# Mutating a Minibinder Against a Polymer-Forming Cytoskeletal Protein

The target is a polymer-forming cytoskeletal protein from a Leptospiraceae bacterium, and the sequence used here may represent just one domain. The site lies toward its C-terminal end, where strands and loops present a mixture of hydrophobic side chains, polar side chains and backbone groups.

Target sequence: MYESKKFTKLGKSLTISDNQITVDEDLFIDCNVNASRIEANNKTIVIGENATVTGEIHGRVVQIIGKLTGNVNADHLIQIEETAELHGDVAAPLIKLASRCRFYGQINYT

The starting design, a 93-residue minibinder: MKFEEAVSILKEMEEVIEIISPANNELDDDDFIGWILFKTKSGDKYFVNIFRKSVEVFKQNKKTGEWEEVDSAEASEEELKEAFKEILKKVLQ

Computed backbone of the complex, before any changes:
């Protein structure tokens, strides 16, 4: 599935309720979002280069390219890219930090 | 370098007082081996990304909480073990 930077994908599996966002598909966020929690059930969440996101993030794989404030939990992999700025704690079985990423927080194990 | 070899090297370092790594390291990635978080007697925290042919070492700034790469090495799978030891000697002195 190809995602374009020209739109935010909102699928039928999406639920927005009580400042929480839940999807059952891969989620690409390339805009500003302020939520308490964003979950992709067993799917990938990408915080795009044009995004500034606030909220607790949970997915199977979480890739951070843009800016995020909040904690990140991934069931498999967290990847923090060299362009990323992350303020919060991370936890996942696999964690990849890019050499020039801006990551502020604790690394928790599962 | 194998994941268990990296852990063994860290266990031999007198400066290292705590080693934390994931219990399950399953990854469908041909290059990435795993990560290790360790703490030293000085209270510093370090994070290691281990790949088949490279290793990257980060140190957390105690005042800001920022993780900064302090050294890395790229070597053959056979030579990476010694390269990692040399990095540790340099950054933990």
């Amino acid at each position: 599935m190809y995602e374009s930077k020209k739109f935010t994908k909102l699928g039928k599996s999406l639920t927005i309720s009580d400042n929480q966002i839940t999807v059952d598909e891969d989620l690409f966020i390339d805009c500003n979002v302020n939520a308490s929690r964003i979950e992709a059930n067993n799917k990938t969440i990408v915080i795009g280069e044009n995004a500034t996101v606030t909220g607790e993030i949970h997915g199977r794989v979480v890739q951070i390219i843009g800016k995020l404030t909040g904690n990140v939990n991934a069931d498999h992999l967290i990847q923090i890219e060299e362009t990323a700025e992350l303020h919060g704690d991370v936890a996942a079985p696999l964690i990849k930090l890019a050499s020039r990423c801006r990551f502020y927080g604790q690394i928790n194990y599962t | 370098m194998k994941f268990e070899e990296a852990v063994s090297i860290l266990k031999e370092m007198e400066e290292v007082i705590e080693i934390i790594s994931p219990a399950n390291n399953e990854l469908d990635d041909d290059d990435f081996i795993g990560w290790i978080l360790f703490k030293t007697k000085s209270g510093d925290k370090y994070f290691v990304n281990i790949f088949r042919k490279s290793v990257e070492v980060f140190k957390q700034n105690k005042k800001t909480g920022e993780w900064e790469e302090v050294d890395s090495a790229e070597a053959s799978e056979e030579e990476l073990k010694e390269a990692f030891k040399e990095i540790l000697k340099k950054v933990l002195q």

All structures and effects on binding described here are computed, and none has been measured. Each trial mutates the best design so far, called the parent sequence, and is judged against it. Mutations are always in the binder.

## Trial 1: Position 58

With alanine in place of Phe58, the predicted effect is strongly negative. In the parent sequence, this ring on the binder's fourth strand rests against target Leu97, Ala98 and Ser99. The alanine variant cannot be placed reliably on the target, so its contacts are unknown. A methyl group probably leaves too much of this patch uncovered. Phe58 stays.

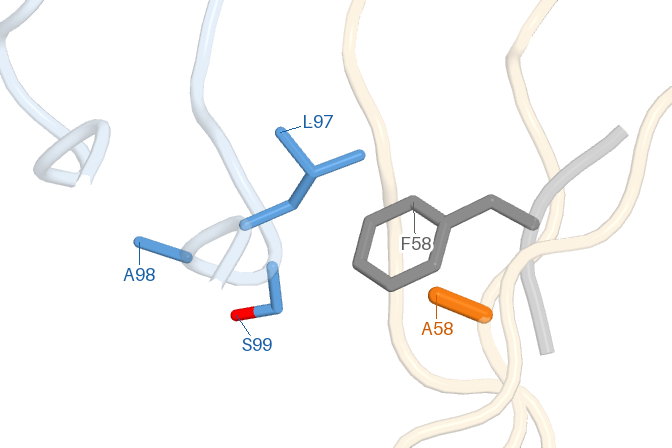
Alanine in place of Phe58 near target Leu97, Ala98 and Ser99, with the old side chain gray, the new one orange and target residues blue. Each close-up shows one of several predicted models, with close polar atoms joined by dashes; the text goes by what most predictions agree on, which may be fewer bonds.

## Trial 2: Position 32

Tryptophan in place of Phe32 has a positive predicted effect. From a binder loop, phenylalanine touches target Leu94 and Lys96, whereas tryptophan meets Leu77, Ile95 and Lys96. The larger ring plausibly covers this nonpolar surface better. Elsewhere, binder Glu69 trades packing for a hydrogen bond with target Ser99, and binder Asn49 loses its bond to the backbone of target Ile95. Trp32 joins the parent sequence.

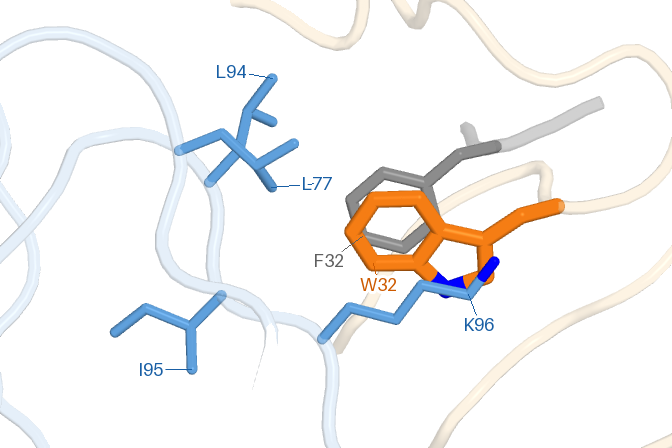
Tryptophan in place of Phe32, with target Leu77, Leu94, Ile95 and Lys96.

## Trial 3: Positions 45 and 67

This trial puts leucine in place of Lys45 and tyrosine in place of Trp67, and the predicted effect is strongly negative. On the third strand, Leu45 cannot reproduce lysine's hydrogen bond to target Gln106. On the fifth, Trp67 packs against target Phe103 and Ile107 and bonds to the backbones of Phe103 and Gly105; tyrosine merely lies against Leu97 and Phe103.

Binder Asn49 and Gln60 also lose their bonds to the target backbone, although Trp35 gains one. Removing the indole may unsettle the surrounding interface, but neither mutation is tested alone. Both are discarded.

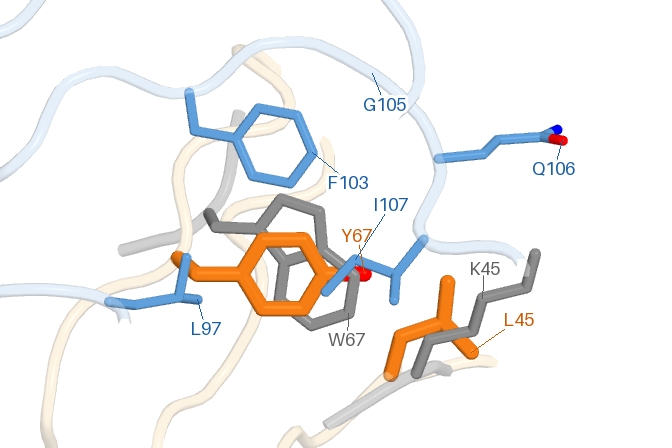
Tyrosine in place of Trp67 and leucine in place of Lys45, with target Leu97, Phe103, Gly105, Gln106 and Ile107.

## Trial 4: Position 66

For aspartate in place of Glu66, the predicted effect is negative. Both residues lie against target Tyr104 from the fifth strand, but only glutamate hydrogen-bonds to it. The charge is unchanged, so the likely cause is reach: aspartate is one methylene shorter. The parent sequence keeps Glu66.

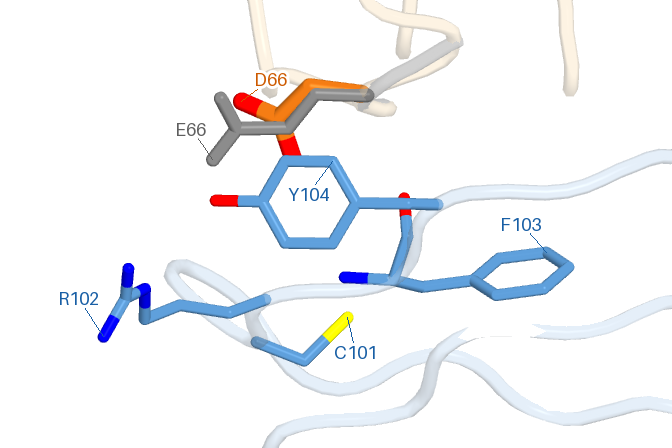
Aspartate in place of Glu66, beside target Cys101 through Tyr104.

## Trial 5: Position 25

Aspartate in place of Asn25 gives a positive predicted effect and is carried forward. This loop position gains a negative charge but makes no lasting contact with the target before or after, so the contacts do not explain the gain.

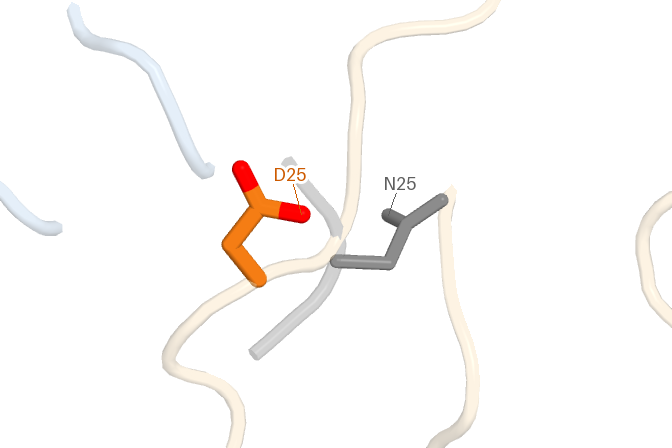
Aspartate in place of Asn25, with the old binder overlaid on the new pose and no target residue near enough to draw.

## Trial 6: Position 60

With threonine in place of Gln60, the predicted effect is negative. Glutamine reaches from the fourth strand to hydrogen-bond with the backbone of target Gly105. The shorter, branched threonine loses touch with the target, and the backbone bond between binder Gly65 and target Gly105 disappears too. Gln60 may therefore help hold the neighbouring strand in position, and it is retained.

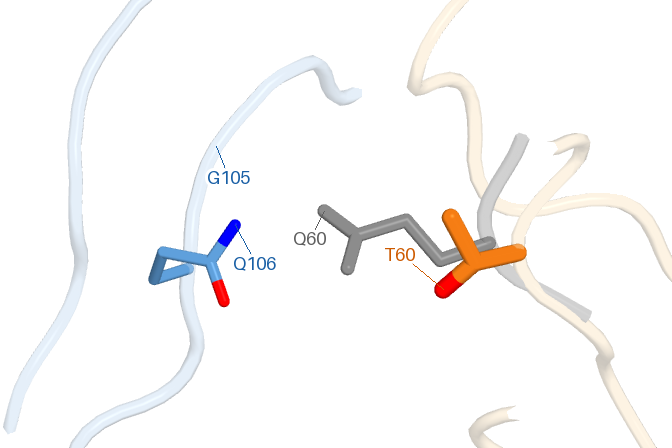
Threonine in place of Gln60, near target Gly105 and Gln106.

## Trial 7: Positions 27 and 66

Methionine in place of Leu27 comes with histidine in place of Glu66, and the predicted effect is neutral. In the loop, methionine touches target Leu94 just as leucine does. His66 gives up the hydrogen bond to target Tyr104 but rests against both Tyr104 and Arg102, so broader packing may offset the loss. The parent sequence is unchanged.

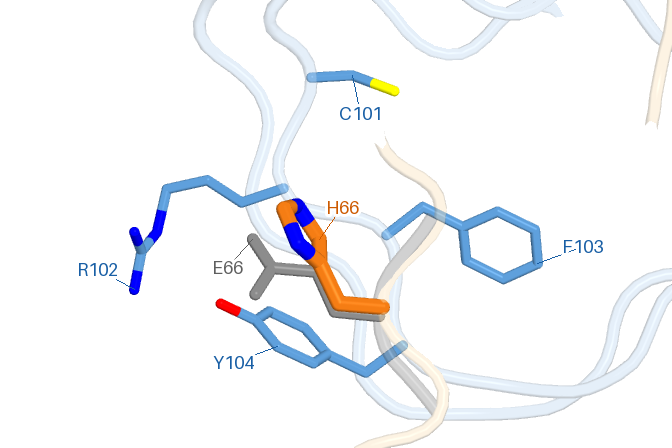
Histidine in place of Glu66, with target Cys101, Arg102, Phe103 and Tyr104.

## Trial 8: Positions 45 and 65

Together, isoleucine in place of Lys45 and aspartate in place of Gly65 have a neutral predicted effect. Position 45 loses its hydrogen bond to target Gln106, while Asp65 on the fifth strand forms one. Asp65 also keeps glycine's backbone bond to target Gly105 and adds packing against Tyr104 and Gly105. Gains and losses may cancel, and neither mutation is adopted.

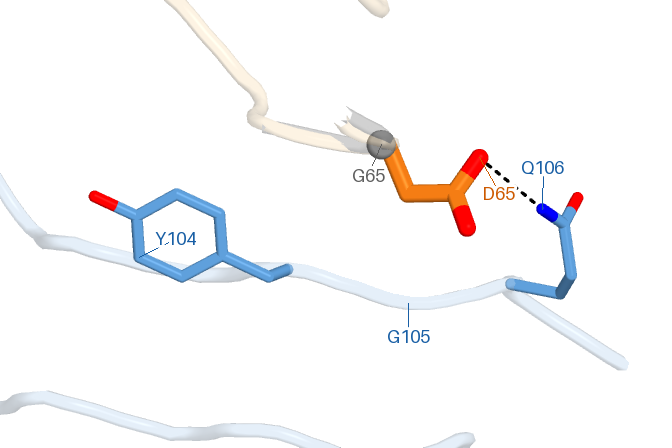
Aspartate in place of Gly65, with target Tyr104, Gly105 and Gln106.

## Trial 9: Positions 49 and 60

With leucine in place of Asn49 and arginine in place of Gln60, the predicted effect is strongly negative. In the parent sequence, these amides on the third and fourth strands bond to the target backbone at Leu97 and Gly105, respectively. Leucine's side chain cannot hydrogen-bond, and arginine is longer and charged. Either could be responsible, but the variant yields no trustworthy complex to inspect. Both amides stay.

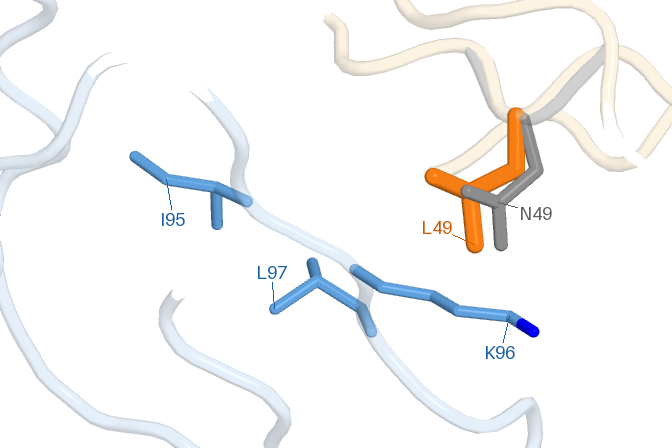
Leucine in place of Asn49, with the variant overlaid on the earlier design's pose near target Ile95, Lys96 and Leu97.

## Trial 10: Positions 65 and 69

Here the binder carries methionine in place of Gly65 and phenylalanine in place of Glu69, and the predicted effect is positive. Met65 preserves the backbone bond to target Gly105 and lies along Tyr104, Gly105 and Gln106. Phe69 replaces a hydrogen bond to target Ser99 with packing, while binder Glu66 loses its bond to target Tyr104. Greater coverage along the fifth strand seems to outweigh the lost bonds, though the individual contributions are unknown. Both mutations enter the parent sequence.

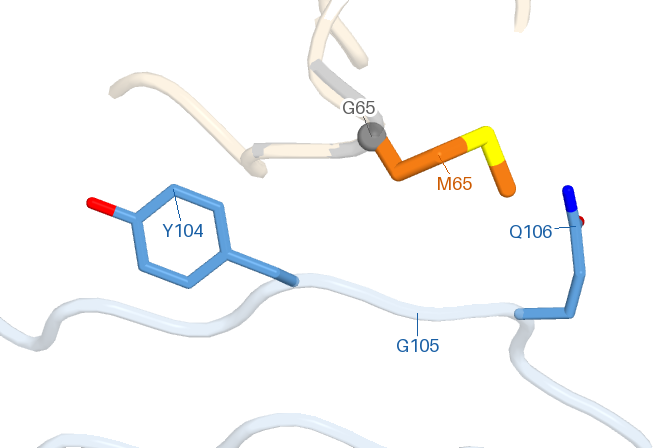
Methionine in place of Gly65, beside target Tyr104, Gly105 and Gln106.

## Trial 11: Positions 22 and 66

Glycine in place of Pro22, paired with arginine in place of Glu66, has a positive predicted effect. On the first strand, proline rests against target Tyr109, whereas glycine only grazes Pro93 and Leu94. Arg66 keeps the contact with target Tyr104, adds packing against Arg102 despite their like charges, and bonds to the backbone of Cys101. The salt bridge from binder Asp29 to target Lys96 is lost. Arginine's reach may help, but so may glycine's flexibility. Both are kept.

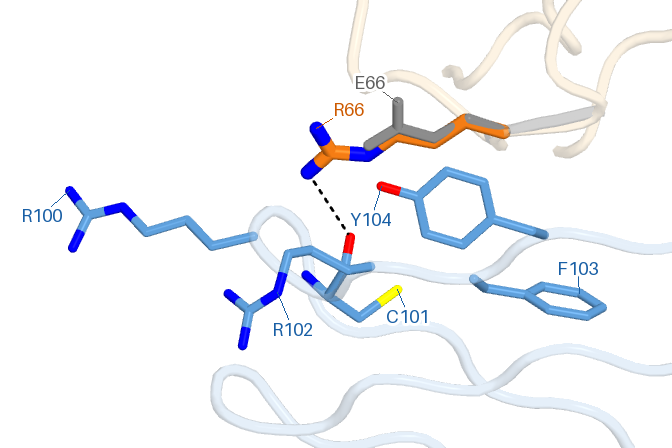
Arginine in place of Glu66, alongside target Arg100 through Tyr104.

## Trial 12: Positions 26 and 69

For tyrosine in place of Glu26 and leucine in place of Phe69, the predicted effect is neutral. Tyr26 keeps the loop's contact with target His76 and adds Leu94, while Leu69 only brushes target Ser99, which phenylalanine covers. Binder Asp29 regains its salt bridge to target Lys96. These shifts may balance out, and the parent sequence stands.

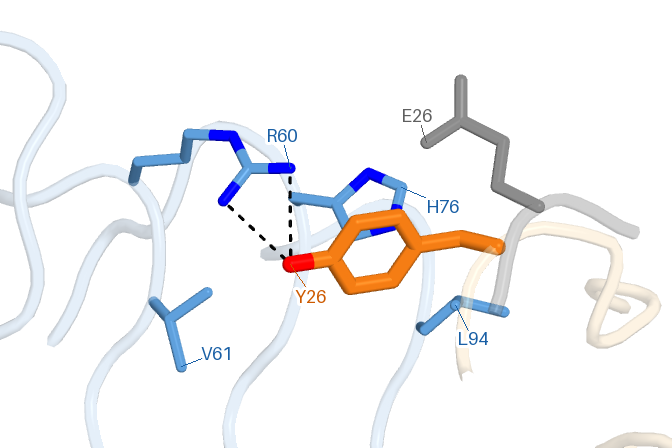
Tyrosine in place of Glu26, with target Arg60, Val61, His76 and Leu94.

## Trial 13: Positions 51 and 69

Leucine in place of Phe51 and glutamine in place of Phe69 produce a negative predicted effect. Phe51, on the third strand, lies against target Lys96, a contact leucine does not maintain. Gln69 still meets target Ser99. Binder Trp35 loses contact with target Ile107, although binder Asp29 recovers its salt bridge. Reduced aromatic packing is a plausible cause, but it cannot be assigned to either mutation. Both phenylalanines remain.

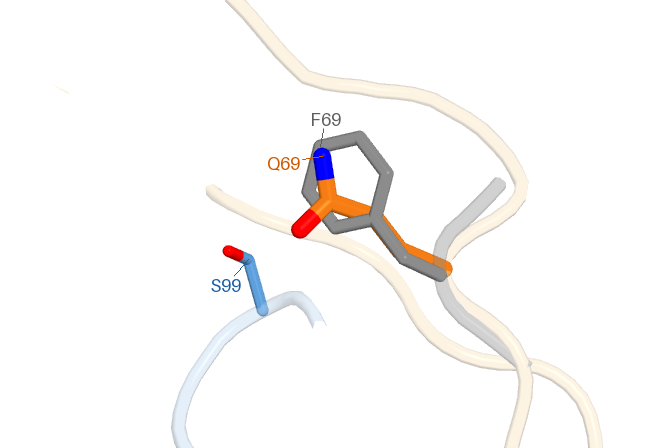
Glutamine in place of Phe69, next to target Ser99.

## Trial 14: Positions 18, 20, 21 and 87

This trial combines lysine in place of Glu18, glutamate in place of Ile20, proline in place of Ser21 and valine in place of Ile87. The predicted effect is positive, and all four are carried forward.

On the first strand, Glu20 touches target Tyr109 as isoleucine does. Ser21 hardly reaches that tyrosine, but Pro21 packs against it and accepts a hydrogen bond from it through the backbone. Binder Asn24 also gains contact with target Leu94. Position 18 on the same strand and position 87 in the second helix make no persistent target contact in either design. Proline often sits well against aromatic rings, which may contribute, though its effect is not isolated.

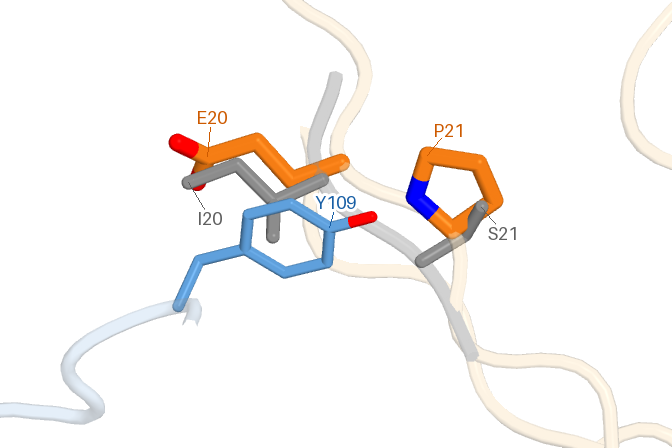
Glutamate in place of Ile20 and proline in place of Ser21, with target Tyr109.

## Trial 15: Position 37

With methionine in place of Leu37, the predicted effect is neutral. Either side chain reaches target Ile107 from the second strand, suggesting that these similarly sized hydrophobic residues do the same job. Leu37 stays.

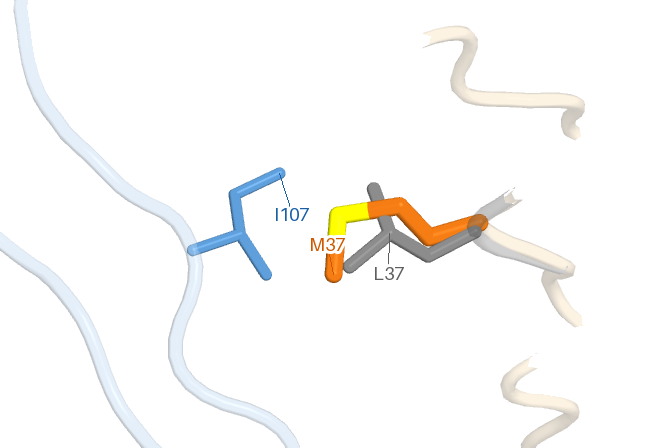
Methionine in place of Leu37, beside target Ile107.

## Trial 16: Position 26

Asparagine in place of Glu26 is neutral in its predicted effect. Glutamate packs against target His76 and, in the current parent sequence, hydrogen-bonds to it; asparagine makes only glancing contact. This loop interaction apparently contributes little. The mutation is not taken up.

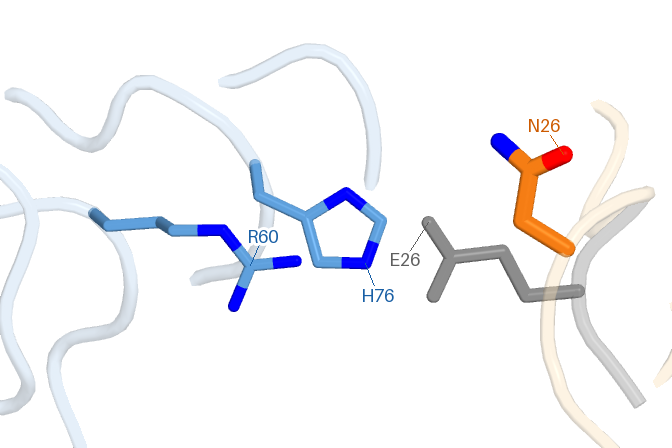
Asparagine in place of Glu26, near target Arg60 and His76.

## Trial 17: Position 47

For tryptophan in place of Phe47, the predicted effect is strongly negative. Both rings meet target Ile95, Leu97 and Ile107 from the third strand. Elsewhere, however, binder Pro21, Asn24 and Trp32 lose their packing against target Tyr109, Leu94 and Leu77, respectively, while binder Leu27 picks up Leu77. The bulkier indole probably overfills this space and shifts its surroundings. Phe47 is retained.

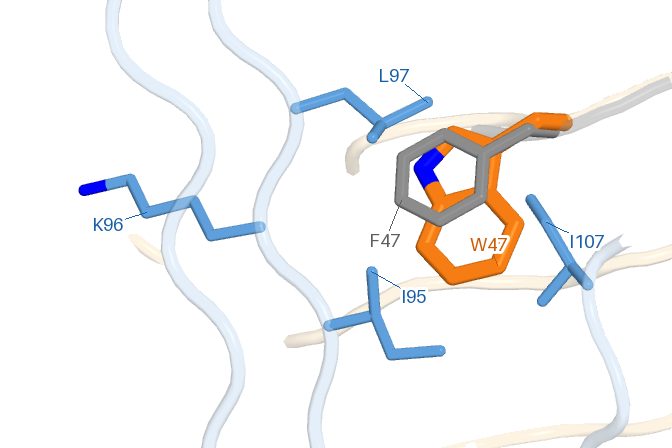
Tryptophan in place of Phe47, with target Ile95, Lys96, Leu97 and Ile107.

## The resulting design

The best design overall comes from trial 14 and is predicted to be far better than the start. It carries the new residues Lys18, Glu20, Pro21, Gly22, Asp25, Trp32, Met65, Arg66, Phe69 and Val87.

Final sequence: MKFEEAVSILKEMEEVIKIEPGANDELDDDDWIGWILFKTKSGDKYFVNIFRKSVEVFKQNKKTMRWEFVDSAEASEEELKEAFKEVLKKVLQ

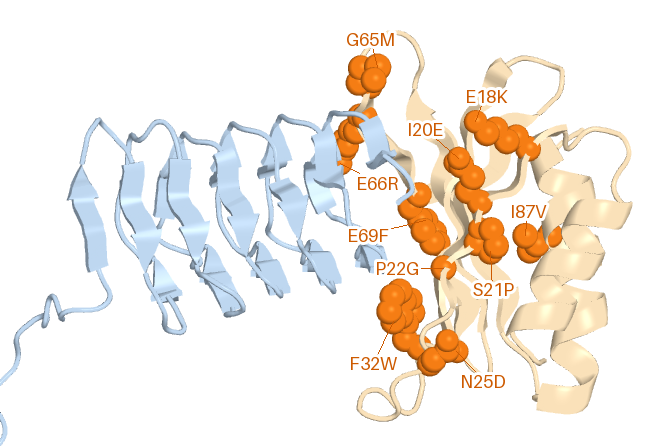
The whole final complex, with the target pale blue, the binder pale orange and side chains that differ from the start as orange spheres.

## What this target wants from a binder

The predictions favor aromatic side chains sized to the target's hydrophobic surface: phenylalanine at binder position 47 against Ile95, Leu97 and Ile107, phenylalanine at 58 over Leu97 to Ser99, and tryptophan at 32 reaching Leu77. Binder Trp35 and Trp67 combine packing with hydrogen bonds to the target backbone, although Trp35 is never mutated and Trp67 changes only in a pair.

They also favor amides that reach the target backbone, with binder Gln60 bonding to Gly105 and, on less direct evidence, binder Asn49 bonding to Leu97. Combined mutations support long side chains at binder positions 65 and 66 along target Cys101 to Gln106, and binder Pro21 against target Tyr109. Binder positions 26, 27 and 37 appear more tolerant.

The predictions argue against cutting Phe58 down to alanine, enlarging Phe47, shortening the side chains at 60 or 66, and the paired replacements tried at 45 and 67, 49 and 60, and 51 and 69. Extra bulk is favored only where there seems to be room: the same change from phenylalanine to tryptophan is predicted to help in the loop at 32 and to hurt badly in the strand at 47.